# Paired substitutions in an antibody Fv against a DUF3438 family protein

Target, a DUF3438 family protein from Gammaproteobacteria (possibly one domain of it): MAIPLTVGQERIVFVDRNVRVGVPRDLQGKLRVQSTGGALYLLANEPIPPARLRLQDATNGEQMLIDIAATEAAADQQPREPVRIVAGEPVAPHYGQPREAQPS

Starting Fv, numbered sequentially along each chain: VH: QVQLVQSGAEVKKPGASVKVSCKASGYTFTNYPINWVRQAPRQGLEWMGMILPHGGLTRYAQKFKDRVTMTRDTSTSTVYMELSSLRSEDTAVYYCARGLRVFETGKLRSYWGQGTLVTVSS VL: DIVMTQTPLSLSVTPGQPASISCRSSESLVDTNGETYLYWYLHKPGQPPQLLIYLVSNRASGVPDRFSGSGSGTDFTLKISRVEAEDVGVYYCMQMLQAPLTFGGGTKVEIK

Predicted starting complex, target first:
């Protein structure tokens, strides 16, 4: 399951840790990614079929993989909500799990 | 015109809590994170944390994690920062600031609230 | 945490003369995408801080071209080519590469 993006709309992914992001070469120019302040800011400039990004914990080097896909907006589509990635989870986000929490 | 307006100055005793409000206007409230930054007398600027009003997601500086809570009310376009177990070193001016989004075209501009003085004294 | 160190702590400048402020970070501020997350703020008396420079060298909206930023990696400089009376205040560098966001200790600029 890929994190859906809407072309031209910035989407925020909260990771709860500082990460560095590896973007495949074939996506450079198509997907802009900035990792700052413990959040990822993703902006697709054009449609992108499912593709994989590598996240690496800036402190301990632990790696995560996330999948993204970008499509054009539907005529009445609402802006997409931010996504929270739970540290230590499998390489793809778990959309169907409750967001446990939350002492935070 | 983008504007962030904070609640007024507060005087508190050690051990109390304070809750500062920050009302946003002039833009789509849910599209930008809000940061909280404070400045103690004769000190520099210190980041406390951020809240994303869409969804209410937060990230706190470790120093404040056990004492700070940030919330929002989307119906009033207002964020809140509550700091508990106050100490004299928490005396500071507290600012809310709209987060920077570096993907926007054109030059960036920052927007900060006017600041709220919180004085902690016995 | 990334420590930001500014020098000098204060400057007293004759109007019309240049000023230069140095900022050093304890770690590289360069992300894997090649961007460098170094920012400059001016905190004027009686006002909230205002953004001057973002991503090392880009002037924020409304900032005069007498302000310029430069640097790379861990060493950064803010220059004011001709200091004016309205430039009085405390200048801060700030990194936004990772949380917690951290500021330099500030450089107070005054007019002689």
């Amino acid at each position: 399951m890929a994190i859906p993006l809407t072309v031209g709309q910035e989407r925020i992914v909260f990771v709860d840790r500082n990460v560095r992001v590896g973007v495949p070469r074939d996506l450079q120019g198509k997907l802009r990614v900035q990792s700052t302040g413990g959040a990822l800011y993703l902006l697709a400039n054009e449609p992108i079929p499912p593709a994989r990004l590598r996240l690496q914990d800036a402190t301990n080097g632990e790696q995560m993989l996330i999948d993204i896909a970008a499509t054009e907006a539907a005529a009445d589509q609402q802006p997409r909500e931010p996504v929270r990635i739970v540290a230590g989870e499998p390489v793809a986000p778990h959309y169907g799990q409750p967001r446990e929490a939350q002492p935070s | 015109q983008v504007q962030l307006v904070q609640s007024g100055a507060e005087v508190k005793k050690p051990g109390a809590s304070v809750k500062v409000s920050c009302k946003a206007s002039g833009y789509t409230f849910t599209n930008y994170p809000i940061n909280w930054v404070r400045q103690a007398p004769r000190q520099g600027l210190e980041w406390m944390g951020m809240i994303l009003p869409h969804g209410g997601l937060t990230r706190y500086a470790q120093k404040f994690k056990d004492r700070v809570t940030m919330t929002r009310d989307t119906s009033t376009s207002t964020v809140y920062m509550e700091l508990s177990s106050l100490r004299s070193e928490d005396t500071a001016v507290y600012y809310c600031a709209r987060g920077l989004r570096v993907f926007e075209t054109g030059k960036l501009r920052s927007y900060w609230g006017q600041g709220t003085l919180v004085t902690v004294s016995s | 945490d990334i420590v930001m160190t500014q020098t000098p702590l204060s400057l007293s400048v004759t109007p019309g003369q240049p000023a230069s402020i140095s900022c050093r970070s304890s770690e590289s501020l360069v992300d894997t995408n090649g961007e460098t997350y170094l920012y400059w703020y001016l905190h004027k008396p009686g006002q909230p801080p205002q953004l001057l420079i973002y991503l090392v060298s880009n002037r924020a909206s409304g900032v005069p071209d007498r302000f310029s930023g430069s640097g790379s990696g861990t060493d950064f400089t803010l220059k004011i080519s001709r200091v004016e009376a309205e430039d009085v205040g405390v200048y801060y560098c700030m990194q936004m590469l990772q949380a917690p966001l951290t500021f330099g200790g500030g450089t107070k600029v005054e007019i002689k």

All structures were computer models, and effects on binding were predicted from them, not measured.

## Mutant 1

Heavy L57I was paired with light N33T. Heavy Leu57 had rested on target Phe14, and light Asn33 had hydrogen-bonded to the target Val33 backbone. With these substitutions, predicted binding weakened, and the starting Fv remained the parent sequence. The isoleucine also reached target Arg84, but the threonine lost the hydrogen bond, which may have outweighed that gain.

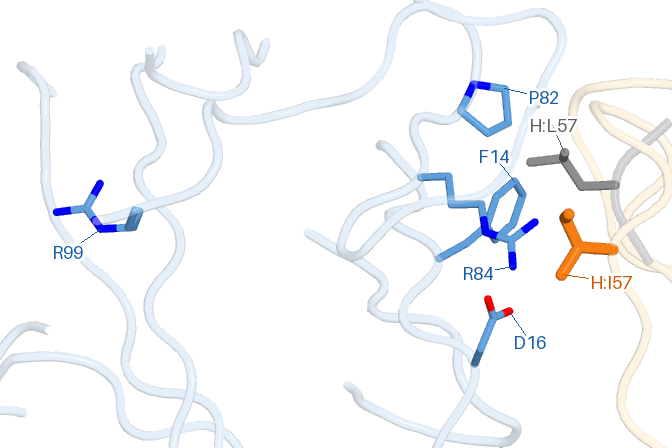
Heavy L57I (old side chain gray, new orange) beside target Phe14 and Arg84 (blue). Only one of the repeated predictions is pictured each time, with dashes for its possible hydrogen bonds; a bond that most other predictions lack is treated as absent in the text.

## Mutant 2

Heavy L57F and light N33D altered the same two contacts. Given this pair, the Fv was expected to bind far worse, and it was set aside. No reliable pose emerged to explain why.

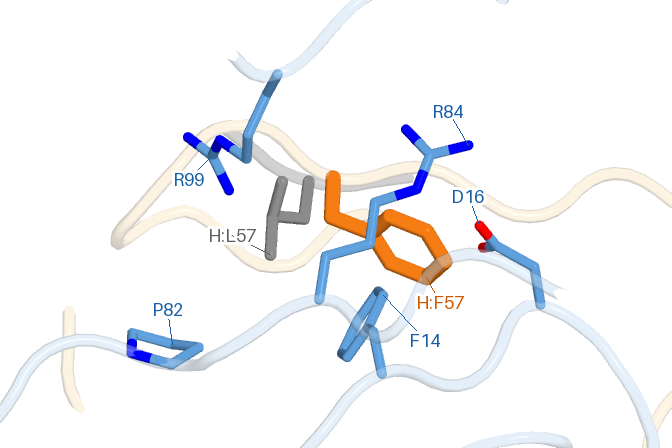
Heavy L57F, laid onto the parent pose, near target Phe14 and Arg84.

## Mutant 3

Light N33D, at the contact with target Val33, was combined with heavy R101K, which replaced an arginine salt-bridged to target Glu10. The predicted effect was favorable, and this became the parent sequence. The lysine made no stable contact, and the aspartate only grazed target Val33 and Gln34. The benefit may have been indirect: light Asp31 gained a salt bridge to target Arg20, and heavy Arg59 gained hydrogen bonds to target Asn18 and the Gly38 backbone.

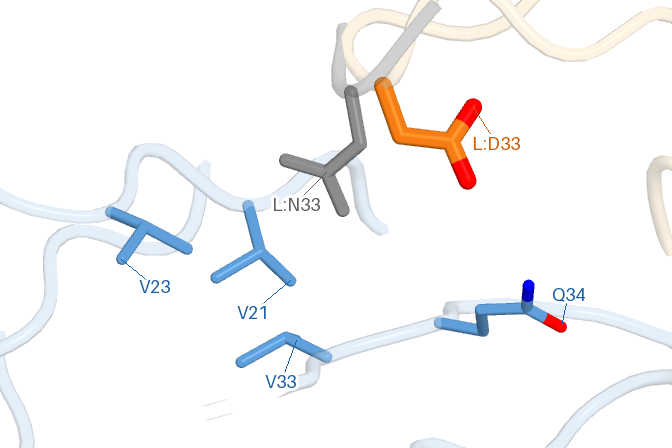
Light N33D beside target Val33 and Gln34.

## Mutant 4

Heavy R59L replaced that hydrogen-bonding arginine, and light M96E changed a residue whose backbone bonded to target Thr36 and Gly37. The prediction was a large regression from the parent sequence, which was kept. The mutant could not be placed reliably. Leucine cannot make the arginine's side-chain bonds, and glutamate may have been costly to bury.

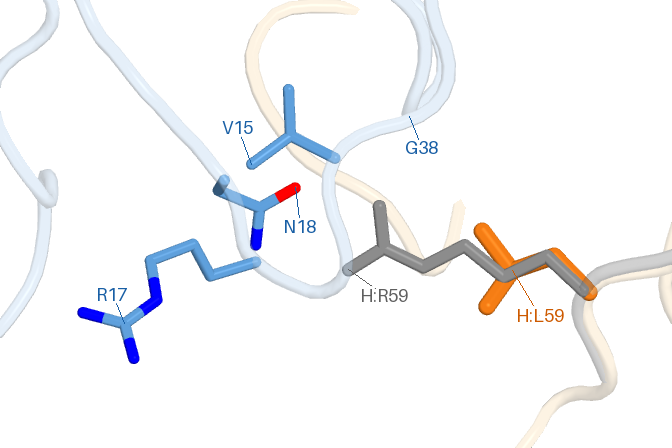
Heavy R59L, laid onto the parent pose, near target Asn18 and Gly38.

## Mutant 5

Heavy G55A accompanied light D31Y. The glycine had brushed target Ser104, and the aspartate had paired with target Arg20. With both changes, modelled binding weakened sharply, and neither was retained. The pose was uncertain, but tyrosine lacks the charge needed for the salt bridge, a plausible cause.

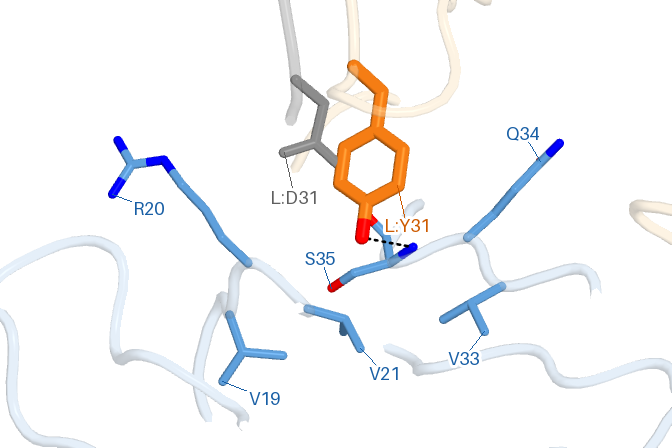
Light D31Y near target Arg20 and Ser35.

## Mutant 6

Heavy R59L, again removing the partner of target Asn18 and Gly38, was joined by heavy F103R. The phenylalanine had nestled among target Glu10, Arg32 to Gln34, and Tyr41 to Leu43. This Fv was expected to bind far worse and was dropped. No dependable pose was found. A charge probably suited that partly hydrophobic pocket poorly, although R59L could have accounted for the loss.

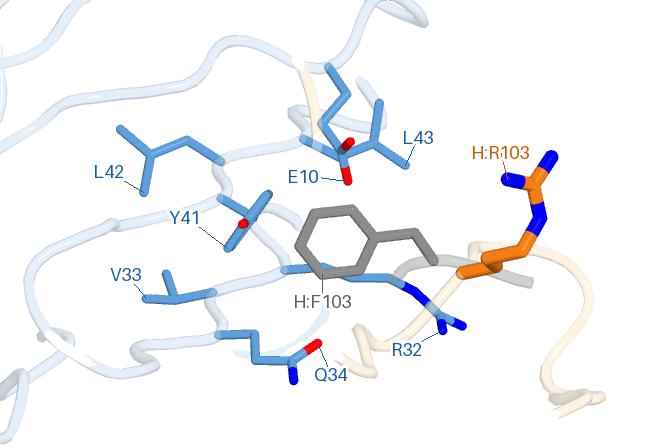
Heavy F103R among target Glu10, Arg32, Tyr41 and Leu43.

## Mutant 7

Heavy H54G removed a ring lying against target Glu81 and Pro82, while light D31N neutralized the partner of target Arg20. The computed effect was strongly unfavorable, and the parent sequence stood. The pose shifted, the glycine made no lasting contact, and the asparagine bonded to the target Ser35 backbone instead. New backbone bonds from heavy Val102 and Phe103 to target Glu10 apparently could not replace the lost packing and salt bridge.

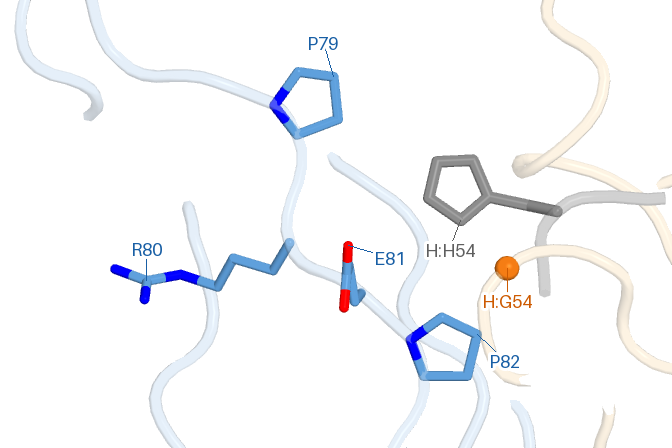
Heavy H54G beside target Glu81 and Pro82.

## Mutant 8

Light M96G and Q98L changed a methionine backbone-bonded to target Thr36 and Gly37 and a glutamine touching target Asn18. The model indicated a steep regression, so neither was kept. The leucine still touched Asn18, but the glycine lost the Gly37 bond, and heavy Leu52 left target Ile12. Glycine's flexibility may have loosened the loop.

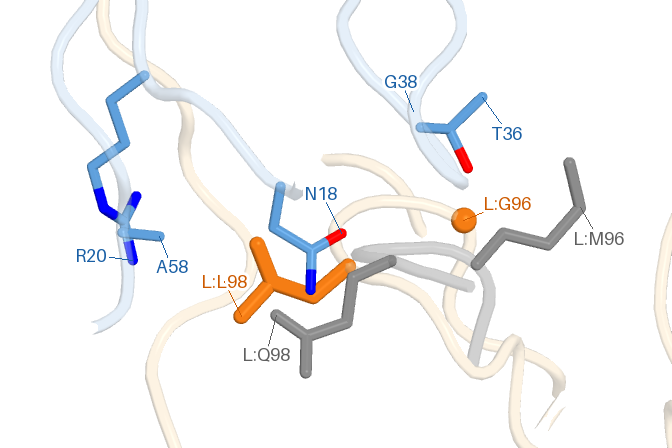
Light Q98L and M96G near target Asn18 and Thr36.

## Mutant 9

Heavy L57F and light Q98F put aromatic rings at positions touching target Phe14 and Asn18, respectively. With them, predicted binding improved, and both entered the parent sequence. Each ring kept the old contact, while heavy Phe57 added target Arg84 and light Phe98 added target Ala58. Broader packing was the likely benefit. L57F had also appeared in mutant 2, so the accompanying substitution or the background evidently mattered.

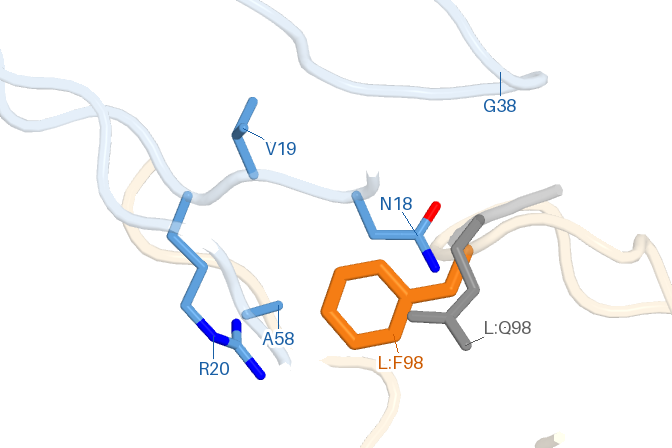
Light Q98F beside target Asn18, Arg20 and Ala58.

## Mutant 10

Heavy T58D was paired with light A99V. The threonine had skimmed target Phe14, and the alanine's backbone had bonded to target Asn18. Given these substitutions, the Fv was expected to bind better, and it became the parent sequence. Both positions kept their contacts, while heavy Met50 exchanged target Gly38 for Phe14. These small differences did not clearly explain the gain.

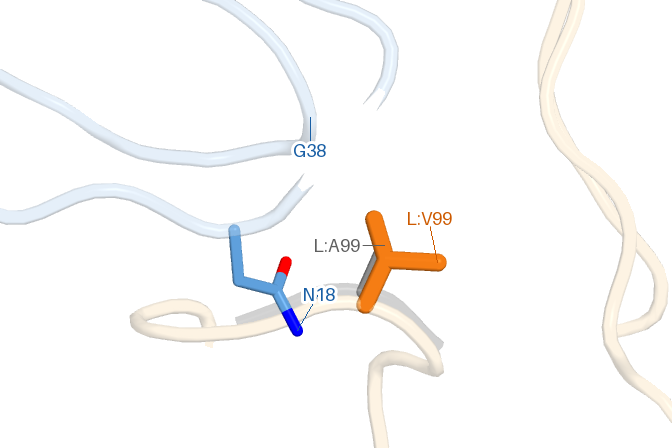
Light A99V near target Asn18 and Gly38.

## Mutant 11

Heavy T30Y and light Y39H changed residues in marginal contact with target Pro82 and Thr36, respectively. Their predicted effect was unfavorable, and they were not carried forward. Neither new residue engaged the target steadily. Despite some gains elsewhere, heavy Arg59 lost its bond to the target Arg17 backbone and heavy Phe103 lost target Val33, suggesting an indirect cost.

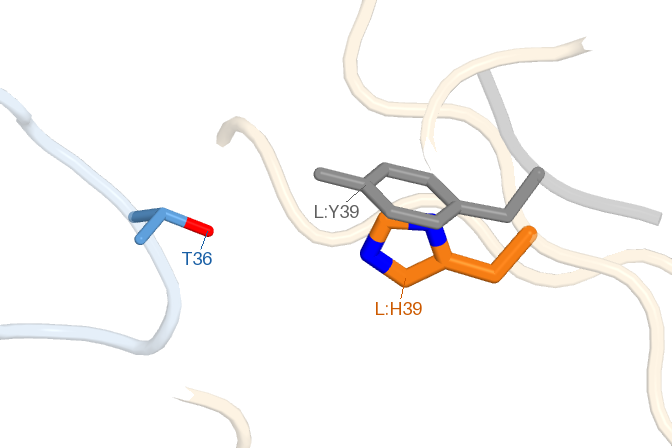
Light Y39H near target Thr36.

## Mutant 12

Heavy H54A and F57I replaced the rings resting on target Glu81 and Pro82 and on target Phe14 and Arg84. A large regression was computed, leaving the parent sequence unchanged. The isoleucine kept both partners, but the alanine no longer reached Pro82, and heavy Arg59 lost its hydrogen bonds to target Arg17 and Asn18. Smaller side chains may have supported this loop less well.

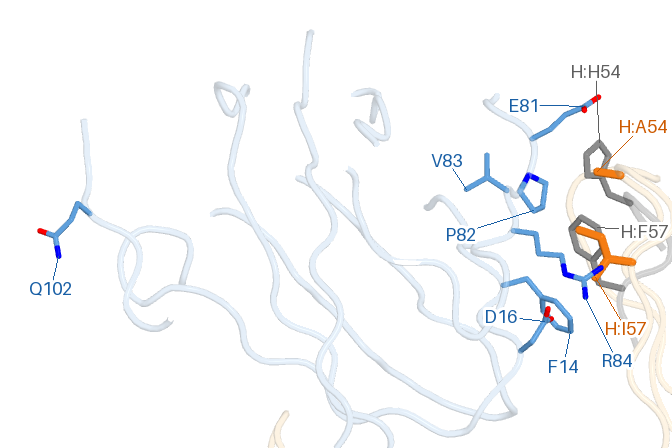
Heavy F57I and H54A beside target Phe14, Glu81, Pro82 and Arg84.

## Mutant 13

Heavy L52D was combined with heavy R59Y. The leucine had contacted target Ile12 and Pro82; the arginine had lain along target Phe14, Asp16 and Gly38 and bonded to Asn18 and the Arg17 backbone. With this pair, predicted binding fell greatly, and the mutant was discarded. No trustworthy pose resulted. A carboxylate against a nonpolar patch and the loss of the arginine were both plausible causes.

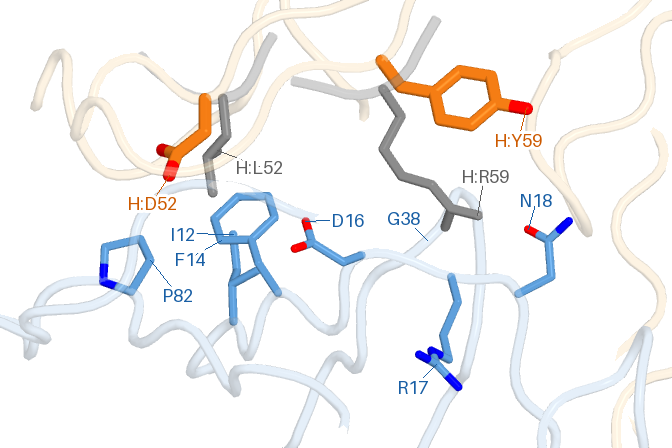
Heavy R59Y and L52D near target Ile12, Phe14, Asn18 and Pro82.

## Mutant 14

Heavy F57Y added a hydroxyl to the ring on target Phe14 and Arg84, and light D33H replaced a residue that grazed target Val33 and Gln34. The resulting Fv was expected to bind worse and was not adopted. The tyrosine kept its contacts, and the histidine settled against target Val21, Val23 and Val33. However, light Asp31 lost its salt bridge to target Arg20 and heavy Arg59 its bond to target Asn18, which probably outweighed the extra packing.

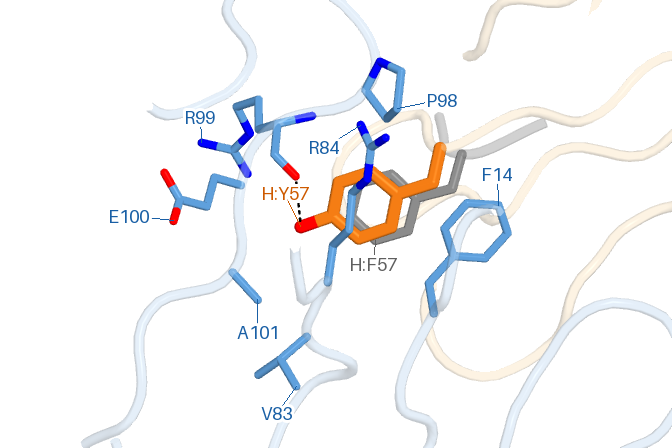
Heavy F57Y beside target Phe14 and Arg84.

## Mutant 15

Heavy H54I changed the residue on target Glu81 and Pro82, and light V99N the one backbone-bonded to target Asn18. The modelled effect was markedly unfavorable, so the parent sequence was retained. Those contacts persisted, and the asparagine added a bond to the target Gly37 backbone. Heavy Arg59, though, lost its bonds to target Arg17 and Asn18 and its contact with Gly38, possibly displaced by the asparagine.

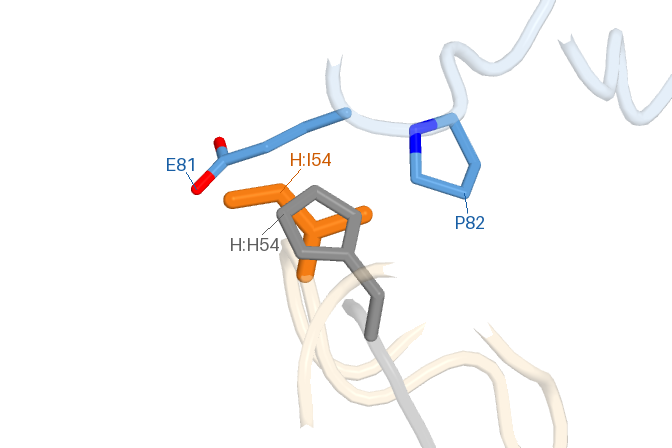
Heavy H54I beside target Glu81 and Pro82.

## Mutant 16

Heavy N31S and P33R altered residues that lightly touched target Ile12 and Tyr41, respectively. The prediction was a major regression, and both were rejected. The serine remained peripheral, while the new arginine bonded to the target Gly37 backbone in a shifted pose. Heavy Leu52 lost target Ile12 and heavy Arg59 lost target Arg17, suggesting that the added bulk unseated existing contacts.

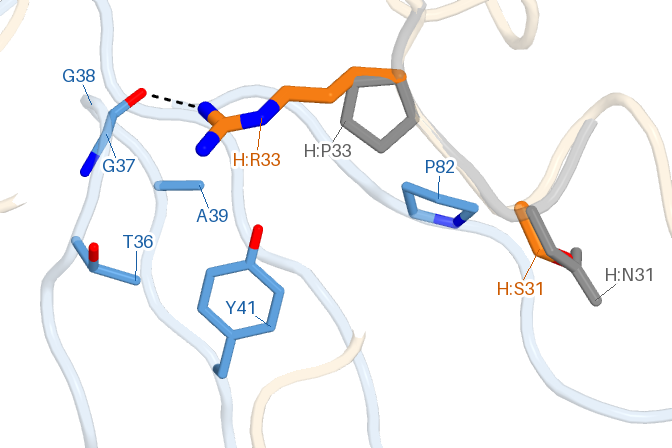
Heavy P33R and N31S, with the parent laid onto the new pose, near target Gly37 and Tyr41.

## Final design and predicted preferences

Mutant 10 was the best design and was predicted to bind far better than the starting Fv, with a confidently modelled interface. It carried heavy L57F, T58D and R101K and light N33D, Q98F and A99V.

Final Fv: VH: QVQLVQSGAEVKKPGASVKVSCKASGYTFTNYPINWVRQAPRQGLEWMGMILPHGGFDRYAQKFKDRVTMTRDTSTSTVYMELSSLRSEDTAVYYCARGLKVFETGKLRSYWGQGTLVTVSS VL: DIVMTQTPLSLSVTPGQPASISCRSSESLVDTDGETYLYWYLHKPGQPPQLLIYLVSNRASGVPDRFSGSGSGTDFTLKISRVEAEDVGVYYCMQMLFVPLTFGGGTKVEIK

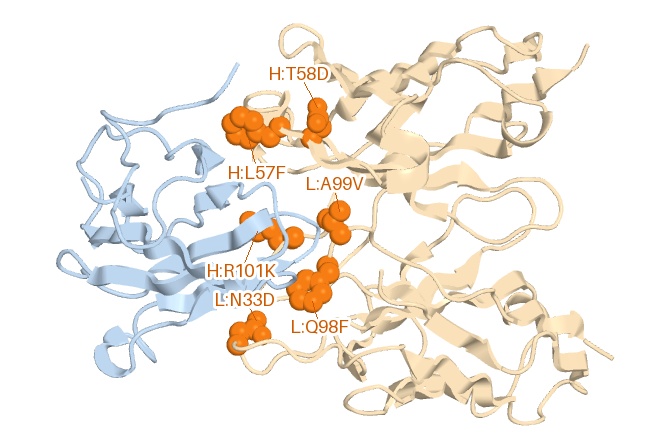
The final complex, with the target pale blue, the binder pale orange and side chains differing from the start as orange spheres.

Because substitutions came in pairs, preferences at single positions remained inferences. In the heavy chain, the predictions favored an aromatic Phe103 in the pocket around target Tyr41 and Leu43, nonpolar Met50, Leu52 and Phe57 over target Ile12 and Phe14, and the His54 ring against target Glu81 and Pro82. They also favored a long hydrogen-bond donor, heavy Arg59, at target Arg17 and Asn18.

In the light chain, they favored an acidic Asp31 opposite target Arg20, an aromatic Phe98 across target Asn18, Arg20 and Ala58, and nonpolar Met96 and Val99, whose backbones bonded to target Thr36, Gly37 and Asn18.

The predictions disfavored every mutant that replaced heavy His54 or Arg59 or light Asp31 or Met96, as well as those putting a charge at heavy position 33, 52 or 103. New contacts did not compensate when the Asp31 salt bridge or the Arg59 bonds to target Arg17 or Asn18 were lost.